Engineer: The target is an ester cyclase from Actinomycetota.

Target sequence: MRASQQKHFGGDHMSDIKALTQSVYGEMSQDGDIDTMVDTYFAEDFVEHEEIPGLEETGRDIPRVMFRMMRGAIPDMRAEVDLLIAEGDKVMAYGAFLGTHSGEFMGMPASGQAVRIPFADILQWRDGKIAGHWGVSDMSSMLAGGA

Starting minibinder: SELEELDRKIERVARKMLQDARELFRLADELHANENNPDADRAERRARSRELRKQIKETFEKLMEHMKEHRELQRERRELRRGSGSGSGSSSRR

The two are predicted to dock like this:
């Protein structure tokens, strides 16, 4: 099987970045390799625009650490994307992460409860890769035990 | 009907969410332009960035409120359909 059967990200730009955005959330819902996912979808000069207290990492190391932390806490995590809105080089994704809080999270022991983490993310795309991110999420179900 | 009224509310909230997303896209573009402006005084650039980040945060808060409302209306719609079993055609005018 040749790598040449892969399609370049130079087609219909608006449809391409919506589809790419869906693929990223699909990869978050998988057992796949986090480093491969980050290298595939995030630009080398990626910028996280949200301030994350206590995080020392920069660039693409931010999503590596965040995805590992979330997967460790919620190994069965799935993303339910309810709405995608694309304009220019940006896609806004609205939805929730779902799963069971069965692992440690930021020093807090697992609650064992089902969790629902609503989110809204803006992904800025450049040359088929995420160059920037803004977002918000409601992590309260991780603290209250969900359900 | 109750179903038609609920559909109108859902549509109205969806339009507000679209407006919030477009405002966020505009603010993100302004923040990028400001942070990459070689002519801006350093202190003025930082002050403008703080203001833009504040506006982004406020708009995300509005979006989260609309997201919560949208979810509740959709749940309400599912419950109404389970009870009535009706199919509505009135929303086709939009």
């Amino acid at each position: 099987m040749r790598a040449s059967q892969q399609k370049h990200f130079g087609g219909d730009h608006m449809s391409d970045i919506k589809a790419l955005t869906q693929s990223v959330y699909g990869e978050m819902s998988q057992d796949g390799d986090i480093d491969t996912m980050v290298d595939t979808y995030f630009a080398e000069d990626f910028v996280e625009h949200e301030e994350i207290p206590g995080l020392e990492e920069t660039g693409r190391d931010i999503p590596r650490v965040m995805f590992r932390m979330m997967r460790g806490a919620i190994p069965d995590m799935r993303a339910e994307v309810d709405l995608l809105i694309a304009e220019g080089d940006k896609v806004m994704a609205y939805g929730a992460f779902l799963g069971t809080h069965s692992g440690e999270f930021m020093g807090m022991p697992a609650s064992g409860q089902a969790v629902r983490i609503p989110f809204a993310d803006i992904l800025q795309w450049r040359d088929g890769k995420i160059a920037g991110h803004w977002g918000v999420s409601d992590m309260s179900s991780m603290l209250a035990g969900g359900a | 009907s109750e179903l038609e009224e609920l559909d109108r509310k859902i549509e109205r909230v969806a339009r507000k969410m679209l407006q919030d997303a477009r405002e966020l896209f505009r603010l993100a573009d302004e923040l990028h332009a400001n942070e990459n402006n070689p002519d801006a005084d350093r202190a003025e650039r930082r002050a403008r960035s703080r203001e833009l980040r504040k506006q982004i945060k406020e708009t995300f808060e509005k979006l989260m409120e609309h997201m919560k409302e949208h979810r509740e209306l959709q749940r309400e719609r599912r419950e109404l359909r389970r009870g009535s079993g009706s199919g509505s055609g009135s929303s086709s005018r939009r």

Analyst: All structures and effects of edits here are computed predictions, not measurements.

Engineer: What does I56S, in the binder's second helix, do in the first round?

Analyst: Predicted affinity decreases. I56 rests against the target's W134, while the small, polar serine finds no lasting partner, so lost hydrophobic contact is the likely cost. The starting sequence remains the working design.

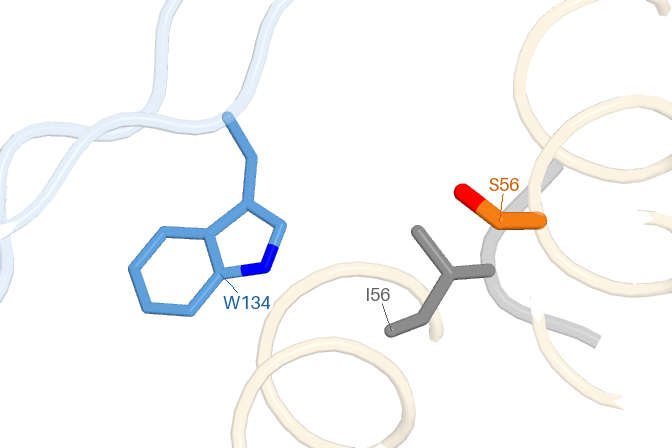
I56S beside target W134, with the old side chain gray, the new one orange and target residues blue. In every panel, a dashed line is a polar contact in that particular model; the text follows the consensus of the predictions, so the two can differ.

Engineer: And F25M+D29Q, in the first helix?

Analyst: The pair is predicted to impair binding severely and is dropped. F25 lies across target I85, E87, K90, V91, M92 and I122, and D29 forms a salt bridge with that lysine. The variant cannot be placed reliably, and either edit could be responsible.

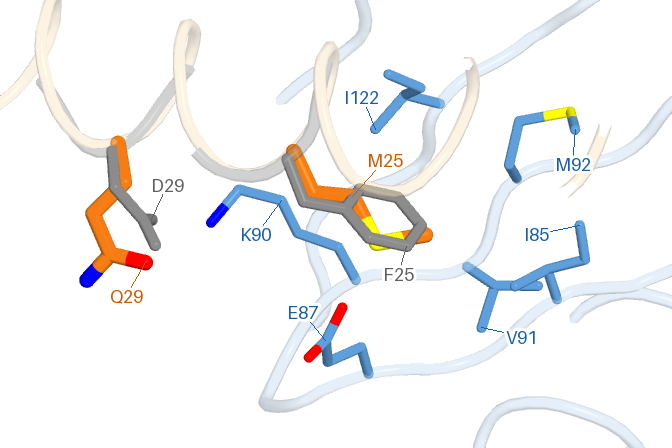
F25M+D29Q overlaid on the earlier pose, near target I85, K90 and M92.

Engineer: What about F25W alone?

Analyst: Predicted affinity decreases sharply, with no dependable binding arrangement, so F25 stays. Tryptophan is also aromatic, which suggests that its larger ring doesn't fit the space phenylalanine fills on the target's strands.

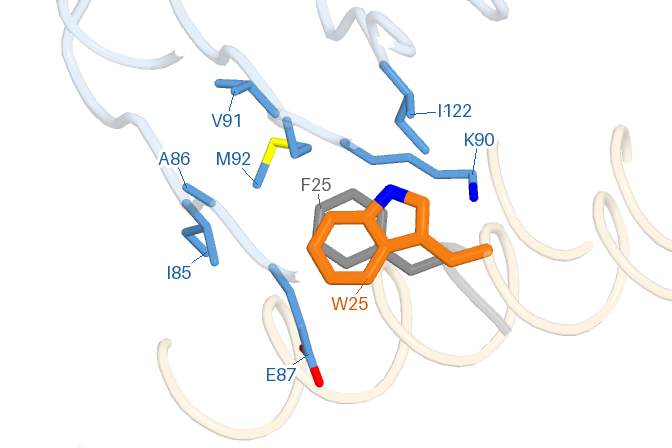
F25W among target I85, K90, M92 and I122.

Engineer: How does F25D+F60M fare?

Analyst: It is predicted to impair binding greatly and is discarded. Its position on the target is uncertain. Aspartate would put a charge on a largely nonpolar patch, while methionine removes the ring covering target A120, I122, W134, G135 and V136. Both may contribute.

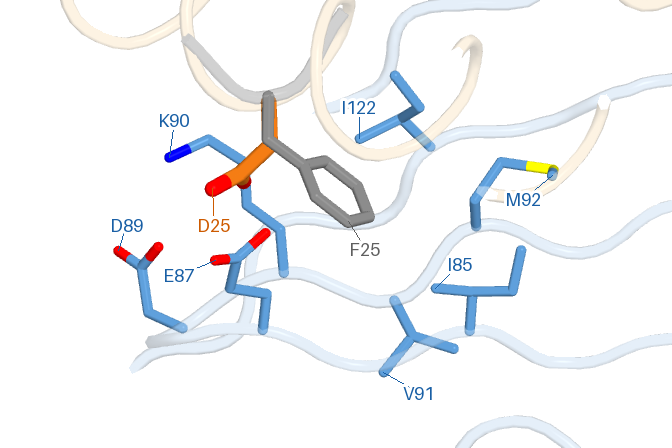
F25D overlaid on the earlier pose, near target I85, E87 and M92.

Engineer: What happens with R71Y+R93Y?

Analyst: Predicted affinity increases, and both enter the working design. Y71 keeps R71's contact with target R116 without bringing two positive charges together, and the binder's L63 and M67 gain contacts. Relieved repulsion is plausible, since binder loop position 93 has no steady contact either way, but neither edit is tested alone.

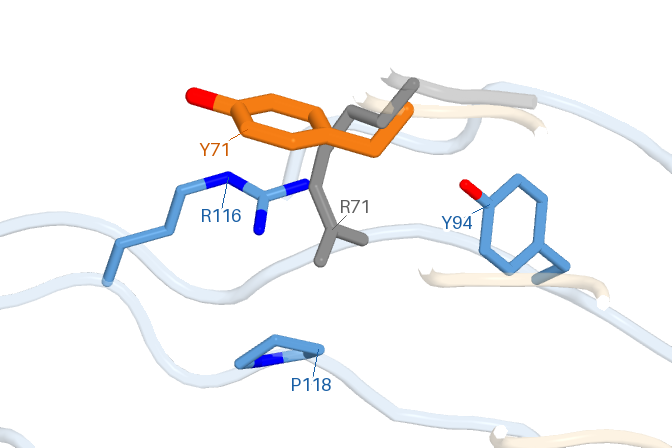
R71Y beside target Y94, R116 and P118.

Engineer: And next door, H70W?

Analyst: It is predicted to improve binding and is kept. Histidine lies against target Y94, whereas tryptophan meets target D82. The binder's Y71 gains a hydrogen bond to D82, and its M17 replaces M67 in making a backbone hydrogen bond to Y94. The larger ring may help settle its neighbours.

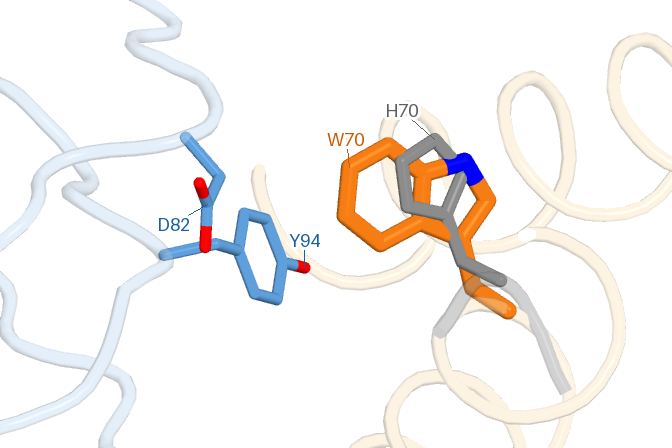
H70W with target D82 and Y94.

Engineer: What does K68Q change?

Analyst: Predicted affinity holds about level, so K68 stays. The lysine only grazes target D138 and glutamine makes no stable contact, so there seems little to lose.

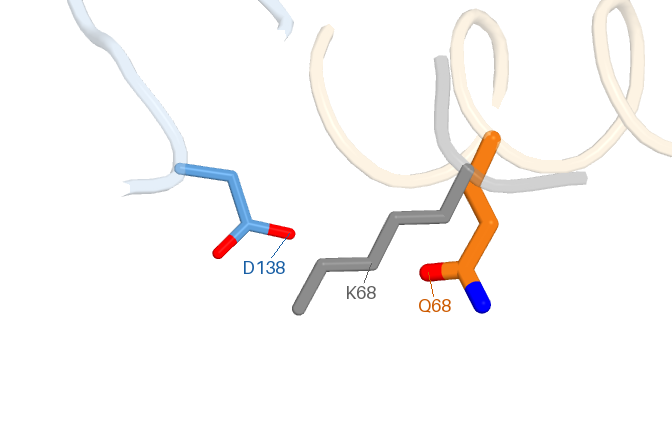
K68Q near target D138.

Engineer: How about A28I+M67L?

Analyst: Predicted affinity increases, making this the working design. I28 keeps alanine's contacts with target K90 and W134 and also reaches I122. L67 touches target Y94, P118 and F119, as methionine does. The binder's M64 and K68 gain contacts, though its R22 loses a salt bridge to target E87. Fuller hydrophobic packing may explain the gain, but the credit can't be divided.

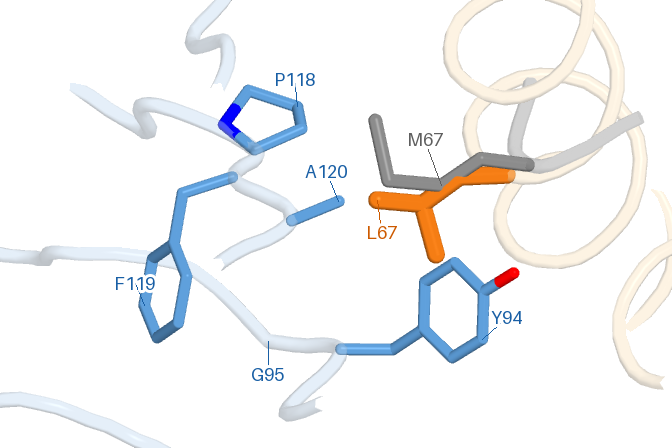
M67L against target Y94, P118 and F119.

Engineer: What comes of A21V+H32L?

Analyst: Predicted binding is essentially unchanged, and neither is kept. V21 meets the same target residues as alanine, I85 and M92. H32 rests on target W134, while leucine only brushes it, H49 and Q124. Gains and losses elsewhere may cancel.

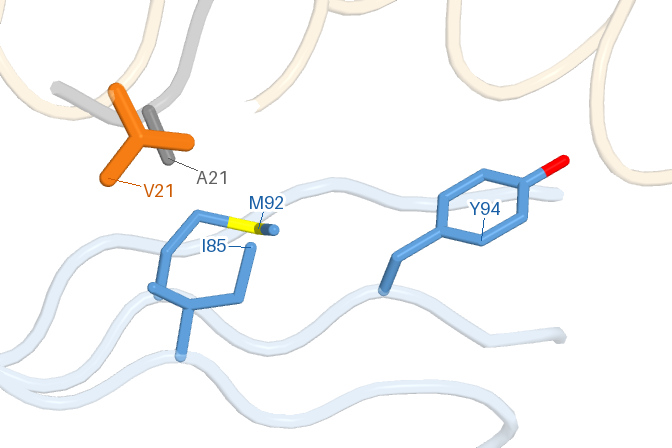
A21V near target I85, M92 and Y94.

Engineer: And L18E+A21V?

Analyst: This combination is predicted to impair binding and is set aside. E18 loses leucine's contact with target I85, while V21 retains alanine's partners. The lost nonpolar contact may matter, but the binder's M17, L63 and L67 also lose interactions.

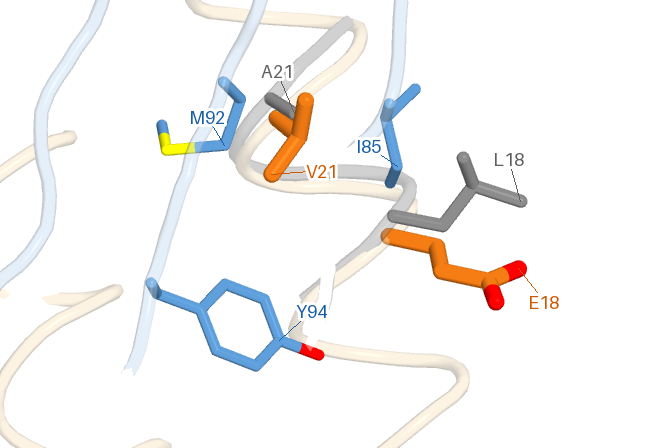
L18E+A21V with target I85, M92 and Y94.

Engineer: What about F25L+F60Q?

Analyst: Predicted affinity decreases steeply, so both phenylalanines stay. L25 still touches target E87, K90 and I122 but loses I85, V91 and M92. Q60 hydrogen-bonds to target E50 but keeps only V136 of the old partners. A polar bond apparently cannot replace so much packing.

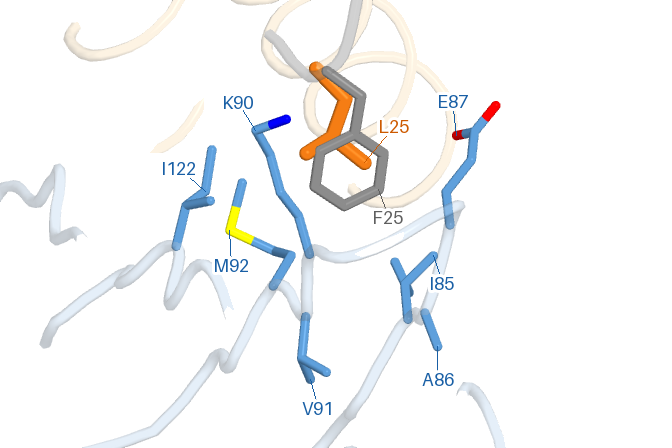
F25L among target I85, E87, K90, M92 and I122.

Engineer: How does L18E+K68Q compare?

Analyst: Predicted affinity barely moves, and the working design stands. Q68 trades lysine's salt bridge with target D138 for a hydrogen bond. Here E18 keeps touching target I85, and binder R22 regains its bridge to target E87, so glutamate's effect may depend on its neighbours.

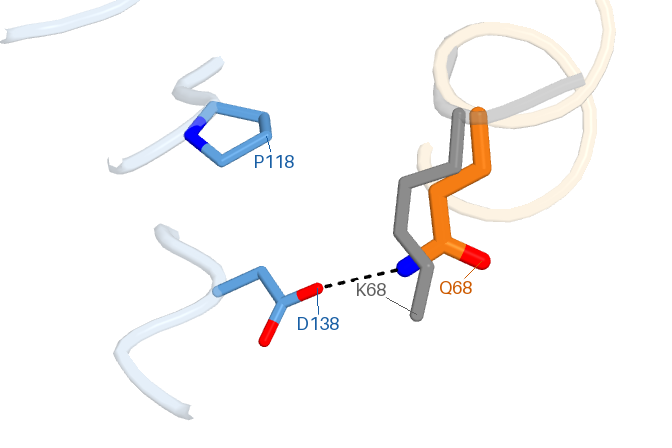
K68Q beside target P118 and D138.

Engineer: What does A14Y do?

Analyst: It leaves predicted binding about the same and isn't adopted. Tyrosine reaches target L83 where alanine has no steady partner, but that added contact seems to offer little.

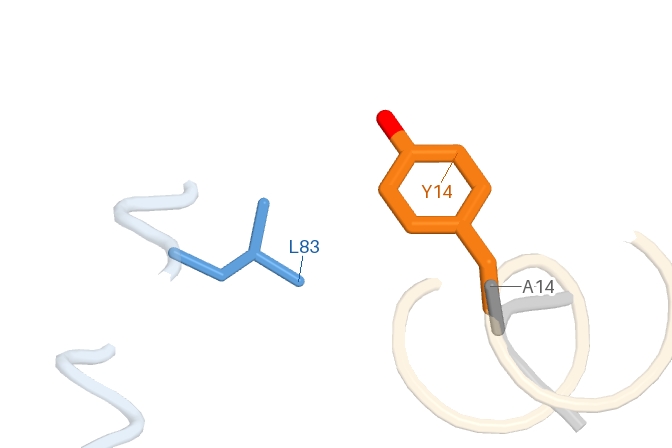
A14Y near target L83.

Engineer: And I28G+F60Y?

Analyst: Together they are predicted to impair binding heavily and are rejected. No reliable pose emerges. Glycine removes the side chain touching target K90, I122 and W134 and may loosen the helix, while tyrosine adds a hydroxyl at a mostly nonpolar site. Either could be costly.

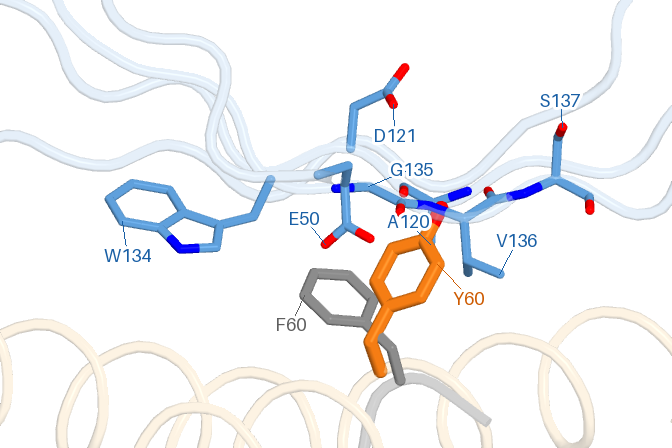
F60Y overlaid on the earlier pose, near target W134, G135 and V136.

Engineer: What happens with D29A alone?

Analyst: Predicted affinity decreases, so D29 stays. Alanine cannot make the salt bridge to target K90, and binder F25 loses contact with target V91. The charge pair probably helps seat the first helix.

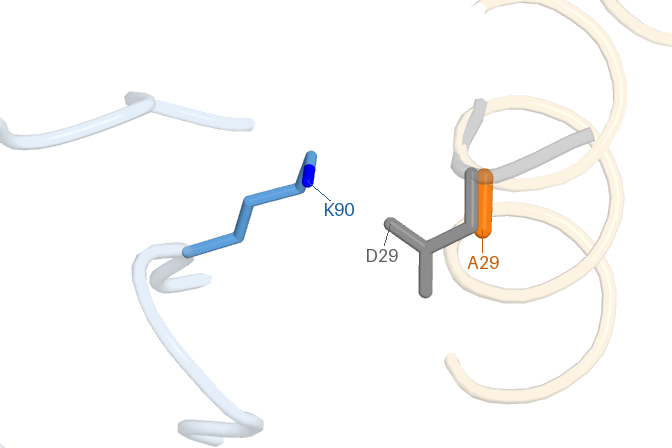
D29A beside target K90.

Engineer: How about M17I+F60L?

Analyst: There is little change in predicted affinity, and neither carries forward. I17 gives up the interactions with target Y94 and only skims L83, I85 and M92. L60 loses target I122 but holds W134, G135 and V136, suggesting leucine can serve in this setting.

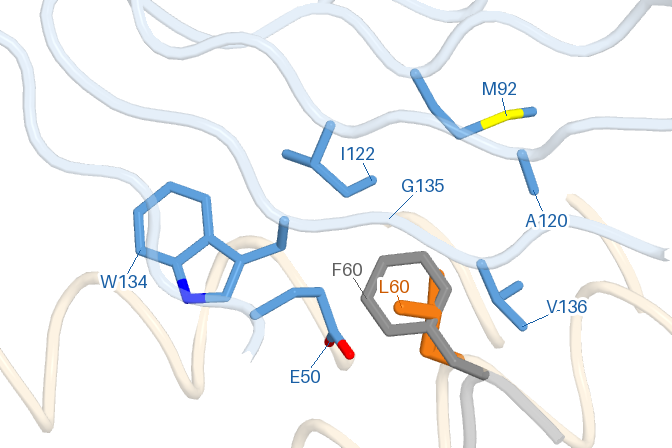
F60L with target I122, W134, G135 and V136.

Engineer: And D29L+F60L?

Analyst: A large decrease in predicted affinity rules the pair out. L29 loses the bridge to target K90, and L60 now touches only target G135 and V136. Since F60L is tolerated in the previous round, the missing bridge is a likely cause, perhaps compounded by thinner packing.

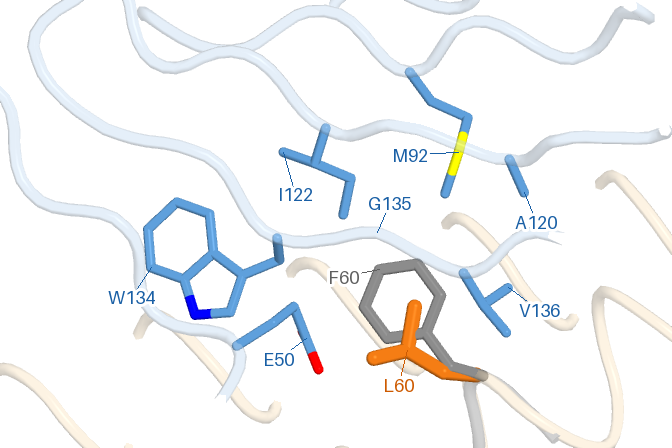
F60L near target I122, W134, G135 and V136.

Engineer: What does R94L, in the binder's tail, do?

Analyst: Predicted binding stays much the same, so the edit is left out. Neither side chain makes lasting contact with the target.

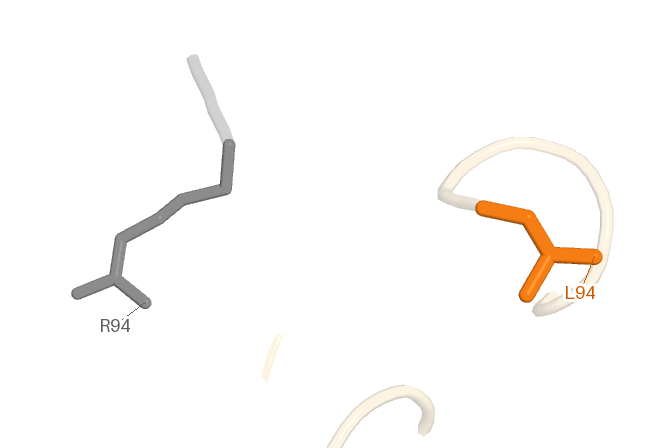
R94L with the old binder overlaid on the new pose and no target residue close enough to draw.

Engineer: Which design comes out best?

Analyst: The one carrying A28I+M67L+H70W+R71Y+R93Y. Its predicted affinity is far above the start's, and its interface is modelled with confidence.

Final sequence: SELEELDRKIERVARKMLQDARELFRLIDELHANENNPDADRAERRARSRELRKQIKETFEKLMEHLKEWYELQRERRELRRGSGSGSGSSSYR

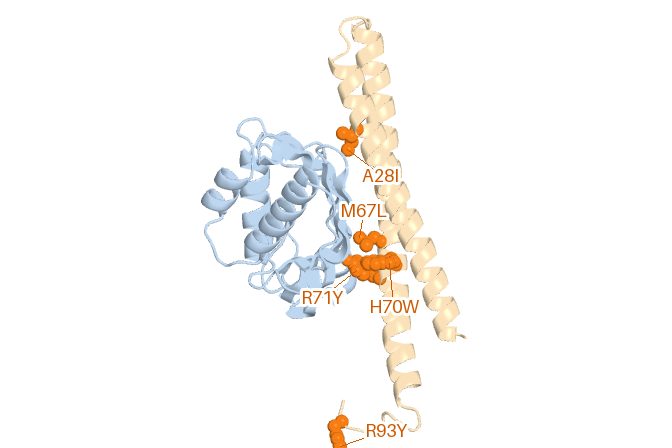
The final complex, with the target pale blue, the binder pale orange and changed side chains as orange spheres.

Engineer: So what does this target want from a binder?

Analyst: The predictions favor two helices laying hydrophobic side chains across its strands. Binder position 25 prefers phenylalanine, against target I85, M92 and I122. Position 60 suits phenylalanine, or sometimes leucine, over target W134 to V136. The binder's I28 and L67, favored as a pair, flank that core.

At the edges, the predictions favor binder D29 opposite target K90, W70 against target D82, and probably an uncharged aromatic at 71 beside target R116. They argue against replacing F25 or removing the salt bridge at 29 and, less certainly because the edits come in pairs, against polar groups at 60 or glycine at 28.